# Designing a Minibinder for a TnsA Endonuclease Domain, Mutation by Mutation

## The starting design and how it sits

The target is the TnsA endonuclease N-terminal domain-containing protein from Alcaligenaceae. TnsA proteins help cut DNA during the movement of Tn7-like transposons.

Target sequence: MAYKLTTDPLGPTRQLGRRGALKQATFLQLKKSPELLTVESAFEVLLAKLADLSNAVTLIDYQPFTIDVANERVLLTHSQLQAHRQKLREAGMRGVFYTPDLRFRWRAAKGHADEVLEAKDAAWVPTLGDAYADKLLRTRTLLALRGIQFSLYEAGVTEMYQWSLVSTVNKLHALMLRRQDAMNTFSPDYLQYLEYRDAFLDVVRANPAVSLGQLSARFNVTLWATWHLLIDELVSVDLWSAPLGPNTSVVDACNAPDEPGLFRRAMLAMRNTSWEVSCGD

The binder is a 70-residue minibinder, a long helix followed by three strands.

Starting sequence: MTEKELKERVKELRKAVKEKFKNRYPDVLIEVDVNRFLSGEDEGKAEVSVTYYNKDDGEESREIFIKKFL

Structure prediction before any mutation:
């Protein structure tokens, strides 16, 4: 029982929240956020799901605080923002307000490291005197004084490659959230995974580029049981070339213990590391 | 309606839709997404997407419908 009112006609598996004239907000459930989020762009949804999947992230906040860039103030609560706006009005002063899109709390050797970010879903080419670039640079400076990293993430790949990543991330995120129900009962596919995990890894190590479908067939388990290898970041896959399926080939996870996990590597591929130098003379 | 009340209604809607479609397709993983229109003819309504993932090949399909927010 299905009907289409707002579906993009480009393909049968196209993700909702597509780019275009329609403005939508997604109600997004994350493991690492205490409440249901209302997320305003598809790229923010993708980044949030990647962070939720990454074993290195412990907390995710959407629109974590507001900064008055002009007066160099970080406003952590609605009450603080209201009080600050009132003080500005009484003094006849103006603010320039900016709310970053997301905050990720990363596990670190000593405690944690916070990353606050801007998510830009279109290619950005800064120009000399660009007010947007100035806002981001001032924000970076202010947050650095507080020991907080500020990053710019861009959706920079073709829609086809981004679709492969989005499809895979959606599948893995849905499965991760369903590992355990409210009564602490593990899902059947997760129980199969726990039983066969070591055997899966033995086969992957002995057979480079073995497919998830070959693992499923060899041990007579559901394909979903093999996806937990990716969720736990025990194997690696090309996230960009094709969506997750039975023909997906995997290799043992990275040989270096200090290399980022699968999902963090995908996020880093979308981080712009040179934006601050593009506004030179 | 408060933001907290809206989010609780969304959680209830997701649960109800998931239960309804779970019985129809017992061998698939079902994910329900709720999106709110912020502009246009459907502003203030919800777009509900039900995505099905097959256990044998991971193939996905989707059903989409519009509902009024409560």
């Amino acid at each position: 029982m299905a009907y289409k009112l707002t579906t993009d006609p480009l393909g049968p598996t196209r993700q909702l929240g597509r780019r275009g004239a329609l403005k939508q907000a997604t109600f997004l459930q994350l493991k690492k956020s205490p409440e249901l989020l209302t997320v305003e762009s598809a790229f923010e949804v993708l980044l949030a799901k990647l962070a939720d999947l990454s074993n290195a992230v412990t907390l995710i906040d959407y629109q974590p605080f507001t900064i008055d860039v002009a007066n160099e103030r970080v406003l952590l609560t609605h009450s603080q923002l209201q009080a600050h706006r009132q003080k500005l009005r009484e003094a006849g002063m103006r603010g320039v307000f900016y709310t970053p899109d997301l905050r990720f709390r990363w596990r670190a050797a000593k405690g944690h490291a916070d990353e606050v970010l801007e998510a830009k879903d279109a290619a950005w080419v800064p120009t000399l005197g660009d007010a947007y670039a100035d806002k981001l640079l001032r924000t970076r400076t202010l947050l650095a004084l507080r020991g907080i990293q500020f990053s710019l993430y861009e959706a920079g790949v073709t829609e086809m490659y981004q679709w492969s990543l989005v499809s895979t991330v959606n599948k893995l995120h849905a499965l991760m959230l369903r590992r355990q129900d409210a009564m602490n009962t593990f899902s059947p596919d997760y129980l199969q995974y726990l039983e066969y995990r070591d055997a899966f890894l033995d086969v992957v190590r002995a057979n480079p580029a073995v497919s998830l479908g070959q693992l499923s067939a060899r041990f007579n388990v559901t394909l979903w049981a093999t996806w937990h290898l990716l969720i736990d970041e025990l194997v690696s896959v090309d996230l960009w070339s094709a969506p997750l399926g039975p023909n997906t080939s995997v290799v043992d996870a990275c040989n270096a213990p200090d290399e980022p996990g699968l999902f963090r590597r995908a996020m880093l591929a979308m981080r712009n590391t040179s934006w601050e130098v593009s506004c030179g003379d | 309606m408060t933001e907290k009340e809206l989010k609780e209604r969304v959680k209830e809607l997701r649960k109800a839709v998931k239960e309804k479609f779970k019985n129809r397709y017992p061998d698939v993983l079902i994910e329900v997404d709720v999106n709110r229109f912020l502009s246009g003819e459907d502003e203030g309504k919800a777009e509900v997407s039900v995505t099905y993932y097959n256990k044998d090949d991971g193939e996905e399909s989707r059903e989409i419908f519009i509902k009024k927010f409560l």

Every structure and every verdict on binding here is computed; none has been measured.

In the starting model, the binder's helix lies over the target's Phe27 and Leu36, using Leu6, Lys7, Val10 and Lys11. Its first strand pairs backbone to backbone with the target's strand around Ala25 and Phe27, while Leu29 rests against Leu175, Arg178 and Trp224. The later strands reach the target's Lys171 and Trp224 through Tyr53, Lys55 and Glu60. Each trial changes four residues of the parent, the best design so far.

## Trial 1: arginine at 7, phenylalanine at 35 and 38, glutamate at 57

Once the variant with arginine in place of Lys7, phenylalanine in place of Asn35 and Leu38, and glutamate in place of Asp57 is adopted, the binder is predicted to bind the target far more loosely. The parent stays. On the first strand, Asn35 hydrogen-bonds to the target's Thr26 and lies on Gln24; Phe35 only rests against Thr26. Phe38 still covers Lys23, Gln24 and Ala25 but loses its backbone pairing with Lys23. Arg7 keeps its hydrogen bond to the backbone of Leu36 without the packing, and Glu57 touches the target as lightly as Asp57. The pose shifts, and Glu3 and Lys55 each lose a hydrogen bond. Phenylalanine's side chain cannot hydrogen-bond to Thr26 as asparagine's does, which may be part of the cost.

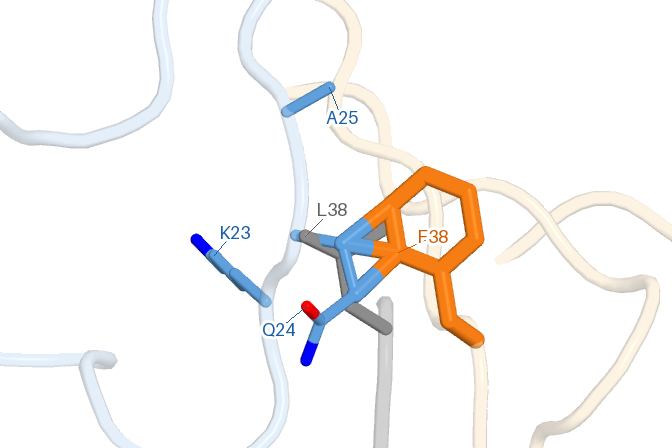
Phenylalanine (orange) in place of Leu38 (gray), with the target's Lys23, Gln24 and Ala25 in blue. Here and below, any dashes link polar atoms that lie close in one sampled model; some don't hold up in repeat predictions, and the text doesn't count them.

## Trial 2: alanine at 24, glutamine at 37, phenylalanine at 38, arginine at 55

Our model estimates that alanine in place of Arg24, glutamine in place of Phe37, phenylalanine in place of Leu38 and arginine in place of Lys55 greatly diminish binding. The parent stays. Residue 24 has no steady contact either way. Gln37 stays against the target's Gln24 and adds a hydrogen bond to it, and Phe38 keeps all of Leu38's contacts. Arg55 loses the backbone pairing with Leu223, though it rests on Thr222 and Trp224. That one visible loss hardly explains so large a drop.

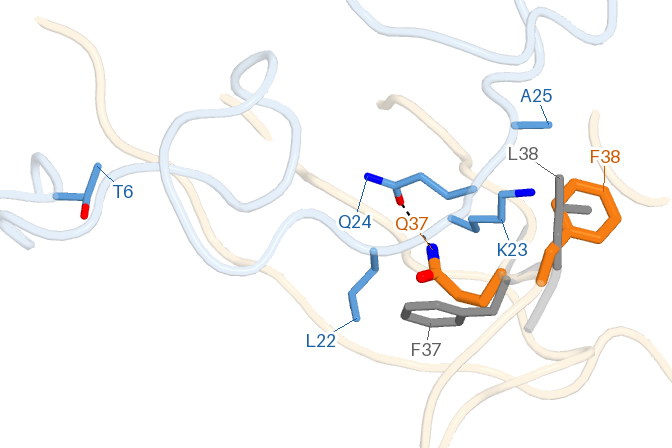
Phenylalanine in place of Leu38 and glutamine in place of Phe37, near the target's Leu22, Lys23, Gln24 and Ala25.

## Trial 3: isoleucine at 10, phenylalanine at 35, proline at 38, aspartate at 47

The variant with isoleucine in place of Val10, phenylalanine in place of Asn35, proline in place of Leu38 and aspartate in place of Glu47 is likely to bind the target far less avidly than the parent, which stays. Ile10 keeps Val10's contacts with the target's Phe27 and Leu36. Phe35 lies on Gln24 and Thr26 but loses the hydrogen bond. Asp47 trades contacts with Leu16 and Gln24 for a salt bridge with Arg19. Pro38 loses both its pairing with Lys23 and its packing, perhaps because proline has no backbone N–H to offer. The pose also shifts, so the blame cannot be divided.

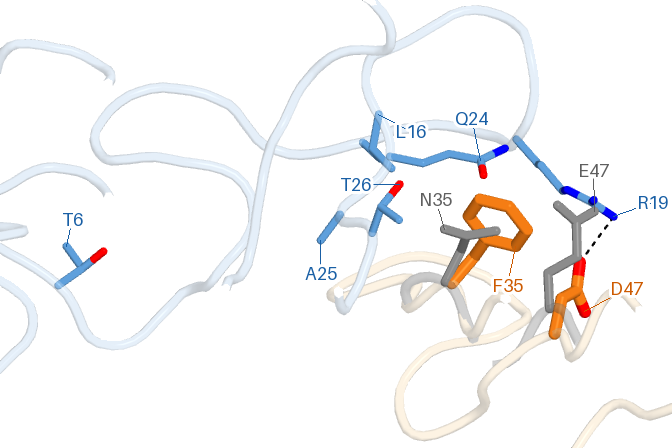
Phenylalanine in place of Asn35 and aspartate in place of Glu47, with the target's Leu16, Arg19, Gln24 and Thr26.

## Trial 4: asparagine at 28, threonine at 49, lysine at 62, threonine at 64

Once the variant with asparagine in place of Val28, threonine in place of Ser49, lysine in place of Arg62 and threonine in place of Ile64 is adopted, the binder is predicted to bind the target about as before. The parent stays. Asn28 grazes the target's Trp224 just as Val28 does, and residue 49 meets nothing. Lys62 swaps a light touch on Thr13 for light touches on Lys4 and Thr6. Thr64, shorter and more polar, gives up Ile64's contact with Leu16, and Glu3 loses its hydrogen bond to Thr38. In this combination, those losses seem affordable.

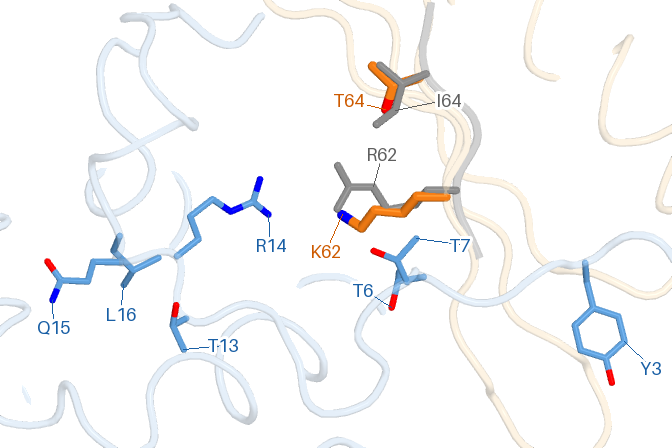
Lysine in place of Arg62 and threonine in place of Ile64, near the target's Tyr3, Thr6, Thr13 and Leu16.

## Trial 5: tyrosine at 14, methionine at 38, asparagine at 62, tryptophan at 69

Our model estimates that tyrosine in place of Arg14, methionine in place of Leu38, asparagine in place of Arg62 and tryptophan in place of Phe69 greatly diminish binding. The parent stays. Tyr14 improves on Arg14's light touches, resting on the target's Leu36 and hydrogen-bonding to the backbone of Phe27. Met38 keeps the pairing with Lys23 but no longer covers that residue's side. Asn62 grazes Leu5 instead of Thr13, and Trp69 loses a slight touch on Phe27. The pose shifts, but these contacts do not account for the size of the drop.

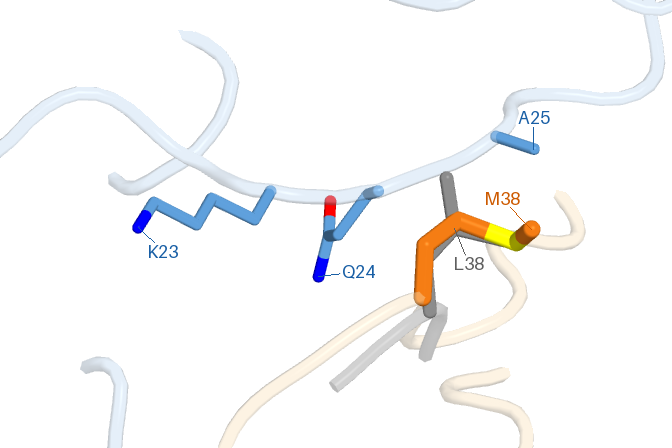
Methionine in place of Leu38, with the target's Lys23, Gln24 and Ala25.

## Trial 6: leucine at 30, histidine at 53, glutamate at 57, histidine at 65

The variant with leucine in place of Ile30, histidine in place of Tyr53, glutamate in place of Asp57 and histidine in place of Phe65 is likely to bind the target less avidly than the parent, which stays. His53 still rests on the target's Lys171, Leu30 moves its light touch from Arg178 to Ala174, and residue 65 meets nothing. Glu57 loses Asp57's slight contacts with Leu223, Gly245 and Pro246. As the pose shifts, Glu3 loses its hydrogen bond to Thr38 and Asn54 its backbone hydrogen bond to Trp224. Those lost polar contacts may outweigh new packing by Glu31 and Leu38.

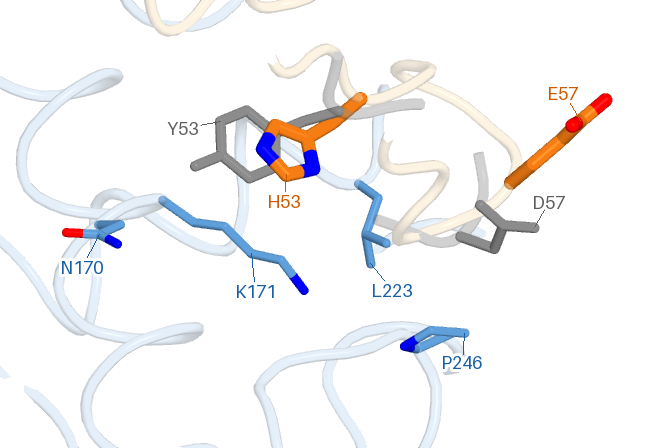
Histidine in place of Tyr53 and glutamate in place of Asp57, with the target's Asn170, Lys171, Leu223 and Pro246.

## Trial 7: asparagine at 14, glutamate at 29, asparagine at 53, arginine at 55

Once the variant with asparagine in place of Arg14 and Tyr53, glutamate in place of Leu29 and arginine in place of Lys55 is adopted, the binder is predicted to bind the target far more loosely. The parent stays. Leu29 rests on the target's Leu175, Arg178 and Trp224; Glu29 keeps only Trp224. A charged side chain probably suits this largely nonpolar patch poorly. Asn53 leaves Lys171 for Trp224, Arg55 pairs with Trp224 instead of Leu223, and Asn14 loses its predecessor's light touches. Hydrogen bonds from Asn54, Gly58 and Glu60 also vanish as the pose shifts.

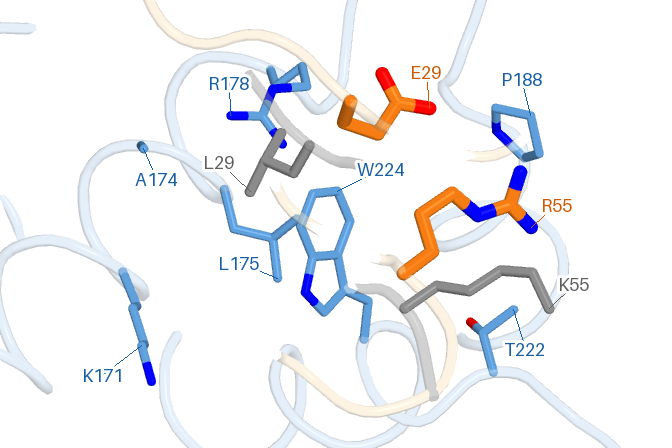
Arginine in place of Lys55 and glutamate in place of Leu29, near the target's Lys171, Leu175, Arg178 and Trp224.

## Trial 8: glycine at 33, glutamine at 54, leucine at 62, methionine at 69

Our model estimates that glycine in place of Asp33, glutamine in place of Asn54, leucine in place of Arg62 and methionine in place of Phe69 greatly diminish binding. The parent stays. Leu62 gains a nonpolar neighbor, the target's Leu5, where Arg62 only grazes Thr13. Gln54 keeps its backbone hydrogen bond to Trp224, residue 33 meets nothing, and Met69 loses a light touch on Phe27. The pose shifts, and hydrogen bonds from Glu3 to Thr38 and from Lys55 to Leu223 disappear. These losses explain the result only in part.

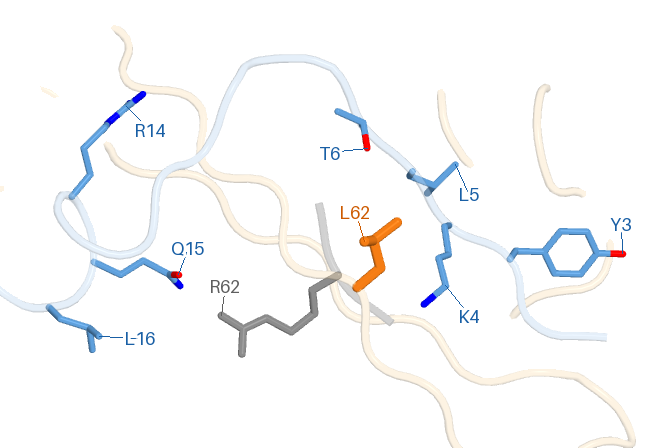
Leucine in place of Arg62, near the target's Tyr3, Leu5, Thr6 and Leu16.

## Trial 9: glutamate at 7, aspartate at 23, serine at 57, valine at 58

The variant with glutamate in place of Lys7, aspartate in place of Asn23, serine in place of Asp57 and valine in place of Gly58 is likely to bind the target far less avidly than the parent, which stays. Glu7 loses the hydrogen bond and packing at the target's Leu36 and sits near Glu35, where like charges probably repel. Val58 swaps Gly58's backbone hydrogen bond to Lys171 for scattered light touches, and Ser57 grazes Lys171 and Pro246. Residue 23 meets nothing. Glu3, Asn54 and Lys55 also lose hydrogen bonds.

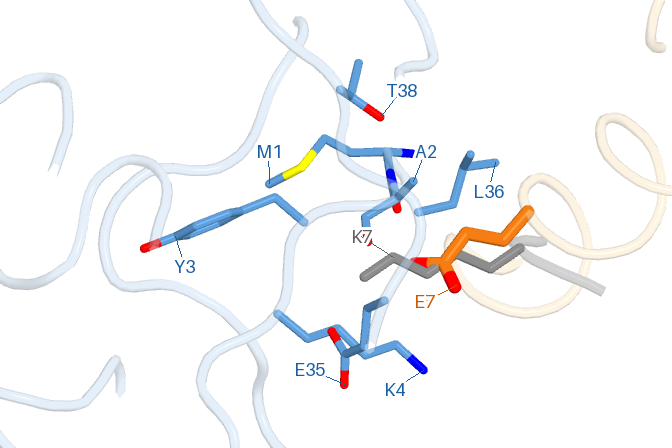
Glutamate in place of Lys7, near the target's Glu35, Leu36 and Thr38.

## Trial 10: leucine at 35, tyrosine at 37, alanine at 39, tryptophan at 63

Once the variant with leucine in place of Asn35, tyrosine in place of Phe37, alanine in place of Ser39 and tryptophan in place of Glu63 is adopted, the binder is predicted to bind the target far more loosely. The parent stays. Leu35 merely grazes the target's Ala25 and Thr26; being nonpolar, it cannot replace Asn35's hydrogen bond. Tyr37 loses Phe37's packing on Gln24, Ala39 moves its light touch from Lys23 to Gly20, and Trp63 loses a slight contact with Ala2. The pose shifts, and Arg36 loses both its pairing with Ala25 and its packing on Phe27.

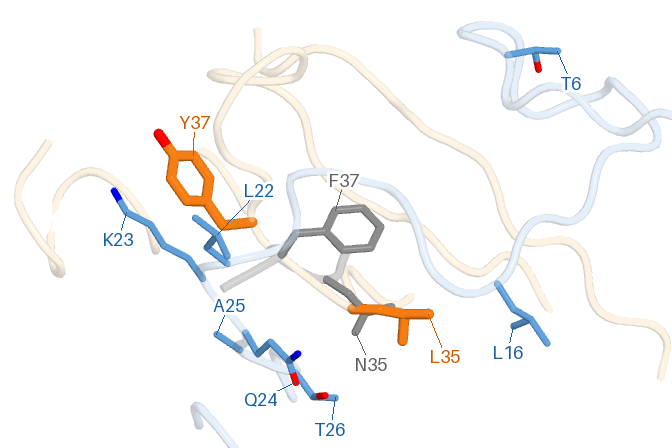
Leucine in place of Asn35 and tyrosine in place of Phe37, with the target's Lys23, Gln24, Ala25 and Thr26.

## Trial 11: leucine at 36, isoleucine at 37, valine at 49, lysine at 62

Our model estimates that leucine in place of Arg36, isoleucine in place of Phe37, valine in place of Ser49 and lysine in place of Arg62 diminish binding. The parent stays. Leu36 keeps both the pairing with the target's Ala25 and the packing on Phe27. Ile37 only grazes Lys23 and Gln24, residue 49 meets nothing, and Lys62 loses a light touch on Thr13. The shifted pose gives Glu3 and Lys7 hydrogen bonds to Tyr62, but Val34 and Leu38 lose packing. This thinner first-strand contact may explain the decline.

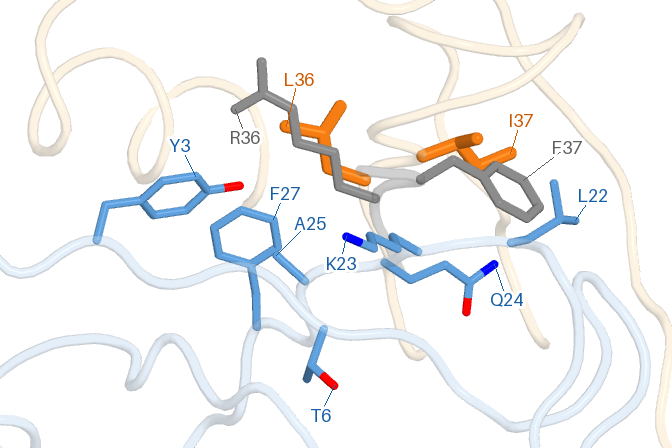
Leucine in place of Arg36 and isoleucine in place of Phe37, with the target's Lys23, Gln24, Ala25 and Phe27.

## Trial 12: phenylalanine at 13, glutamate at 14, phenylalanine at 35, leucine at 64

The variant with phenylalanine in place of Leu13 and Asn35, glutamate in place of Arg14 and leucine in place of Ile64 is likely to bind the target far less avidly than the parent, which stays. Phe35 rests on the target's Thr26 but loses the hydrogen bond to it and the contact with Gln24, a poor exchange, perhaps, beside polar residues. Glu14 grazes only Phe27, Leu64 loses Leu16, and residue 13 meets nothing. The pose shifts, bringing the binder's Tyr25 against the target's Tyr3.

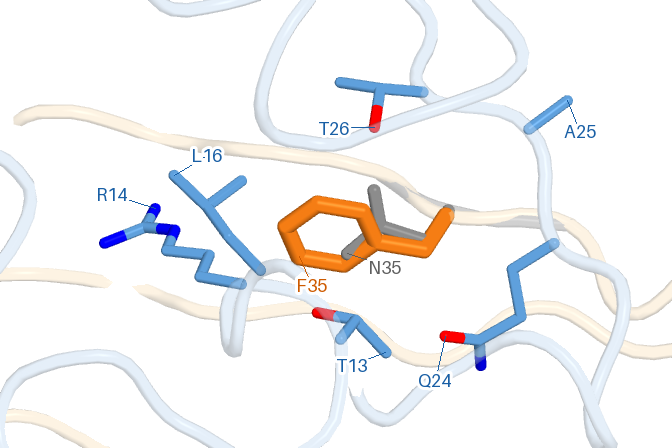
Phenylalanine in place of Asn35, with the target's Leu16, Gln24, Ala25 and Thr26.

## Trial 13: aspartate at 7, isoleucine at 10, proline at 36, glutamate at 55

Once the variant with aspartate in place of Lys7, isoleucine in place of Val10, proline in place of Arg36 and glutamate in place of Lys55 is adopted, the binder is predicted to bind the target far more loosely. The parent stays. The model settles on no reliable placement, so there are no new contacts to compare. In the parent, Lys7 and Val10 hold the target's Leu36, Arg36 pairs with Ala25, and Lys55 pairs with Leu223. Proline, lacking a backbone N–H, may disturb the pairing at 36, but the other mutations could matter as much.

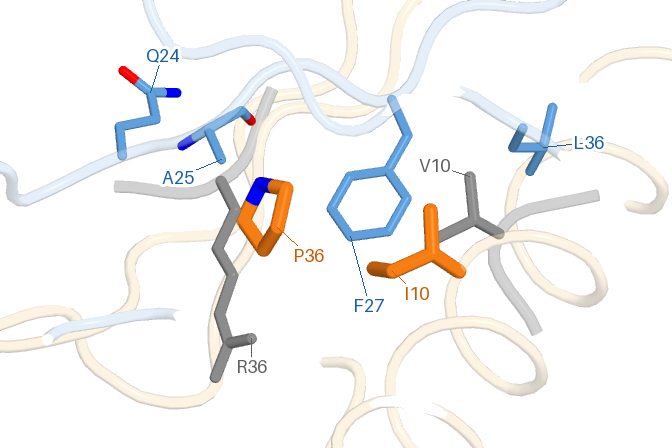
Proline in place of Arg36 and isoleucine in place of Val10, near the target's Ala25, Phe27 and Leu36.

## Trial 14: alanine at 28, serine at 35, asparagine at 39, aspartate at 59

Our model estimates that alanine in place of Val28, serine in place of Asn35, asparagine in place of Ser39 and aspartate in place of Glu59 boost binding. This variant becomes the new parent. Ser35 trades the hydrogen bond to the target's Thr26 for one to Gln24. Asn39 turns Ser39's slight touch on Lys23 into packing on Leu22 and Lys23, plus a hydrogen bond to the backbone of Lys23. Ala28 still grazes Trp224, and residue 59 meets nothing. Val34 loses its packing on Phe27, while Leu38 gains Glu40. Small polar side chains appear to suit this edge, though the four mutations are not separated.

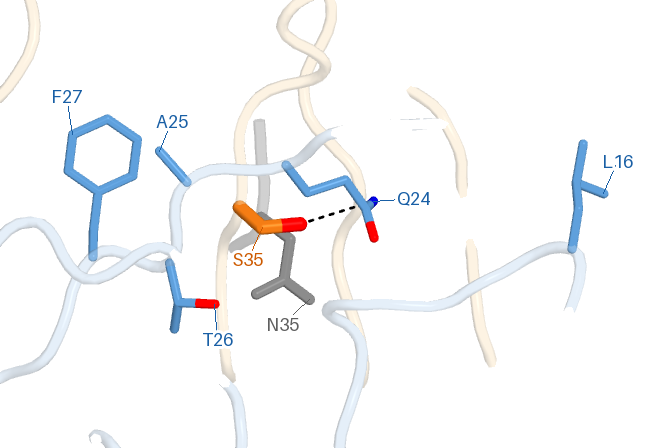
Serine in place of Asn35, with the target's Gln24, Ala25, Thr26 and Phe27.

## Trial 15: arginine at 31, glutamate at 33, leucine at 36, threonine at 57

The variant with arginine in place of Glu31, glutamate in place of Asp33, leucine in place of Arg36 and threonine in place of Asp57 is likely to bind the target more avidly than the parent, and it takes the parent's place. Glu33 forms a salt bridge with the target's Lys49, where Asp33 reaches nothing; this pairing of opposite charges may help. Arg31 rests on Asn170 and Ala174, although its charge lies close to Lys49. Leu36 keeps Arg36's contacts, and Thr57 loosens the packing on Pro246. In the shifted pose, Met1 pairs with Thr6 and Leu6 reaches Leu5, while Ser35 loses its hydrogen bond to Gln24.

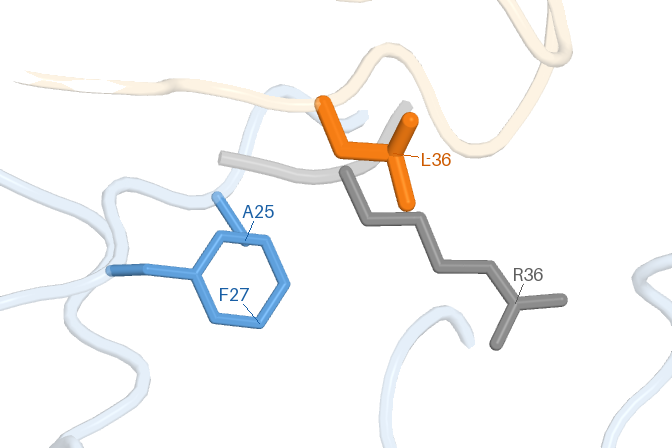
Leucine in place of Arg36, with the target's Ala25 and Phe27.

## Trial 16: threonine at 10, arginine at 11, valine at 28, asparagine at 43

Once the variant with threonine in place of Val10, arginine in place of Lys11, valine in place of Ala28 and asparagine in place of Glu43 is adopted, the binder is predicted to bind the target more loosely. The parent stays. Yet Thr10 still rests on the target's Phe27 and Leu36, Arg11 adds a hydrogen bond to the backbone of Pro34, and Val28 touches as lightly as Ala28. Asn43 gains packing on Ala2 and Tyr3 and a hydrogen bond to the backbone of Tyr3. The contacts do not explain the decline.

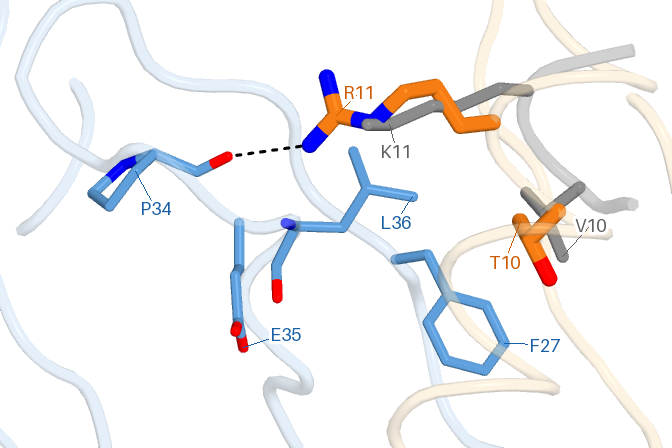
Threonine in place of Val10 and arginine in place of Lys11, with the target's Phe27, Pro34, Glu35 and Leu36.

## The best design

The best design by prediction is the variant adopted in trial 15, carrying the eight mutations of trials 14 and 15.

Final sequence: MTEKELKERVKELRKAVKEKFKNRYPDALIRVEVSLFLNGEDEGKAEVSVTYYNKDTGDESREIFIKKFL

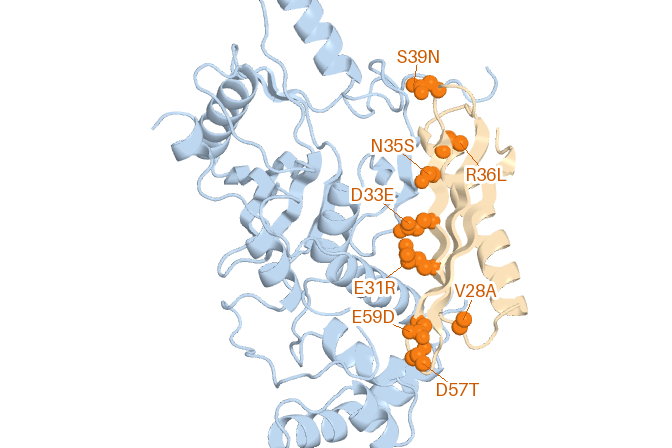
The whole final complex, target pale blue and binder pale orange, with side chains that differ from the start as orange spheres.

## What this target wants from a binder

The predictions favor a first strand that pairs with the target's strand from Lys23 to Phe27. At position 35 they favor a small polar side chain, asparagine or better serine, beside Gln24 and Thr26; every variant with phenylalanine or leucine there fares far worse. Leucine is the safest choice at 38, since phenylalanine, methionine and proline all appear only in losing combinations. Asparagine at 39 and glutamate at 33, facing Lys23 and Lys49, both arrive in improved designs, though neither is tested alone. Leucine at 36 keeps its contacts in one losing and one winning combination, so its own effect stays open.

On the helix, the predictions favor lysine at 7, near Leu36 and Glu35, and avoid acids there; valine at 10 suits Phe27 and Leu36. At 29, a nonpolar leucine fits the patch around Leu175 and Trp224 better than glutamate seems to. Lysine at 55 and tyrosine at 53 are best left alone, as every variant changing them declines. Because mutations came in fours, these remain preferences to test, one position at a time.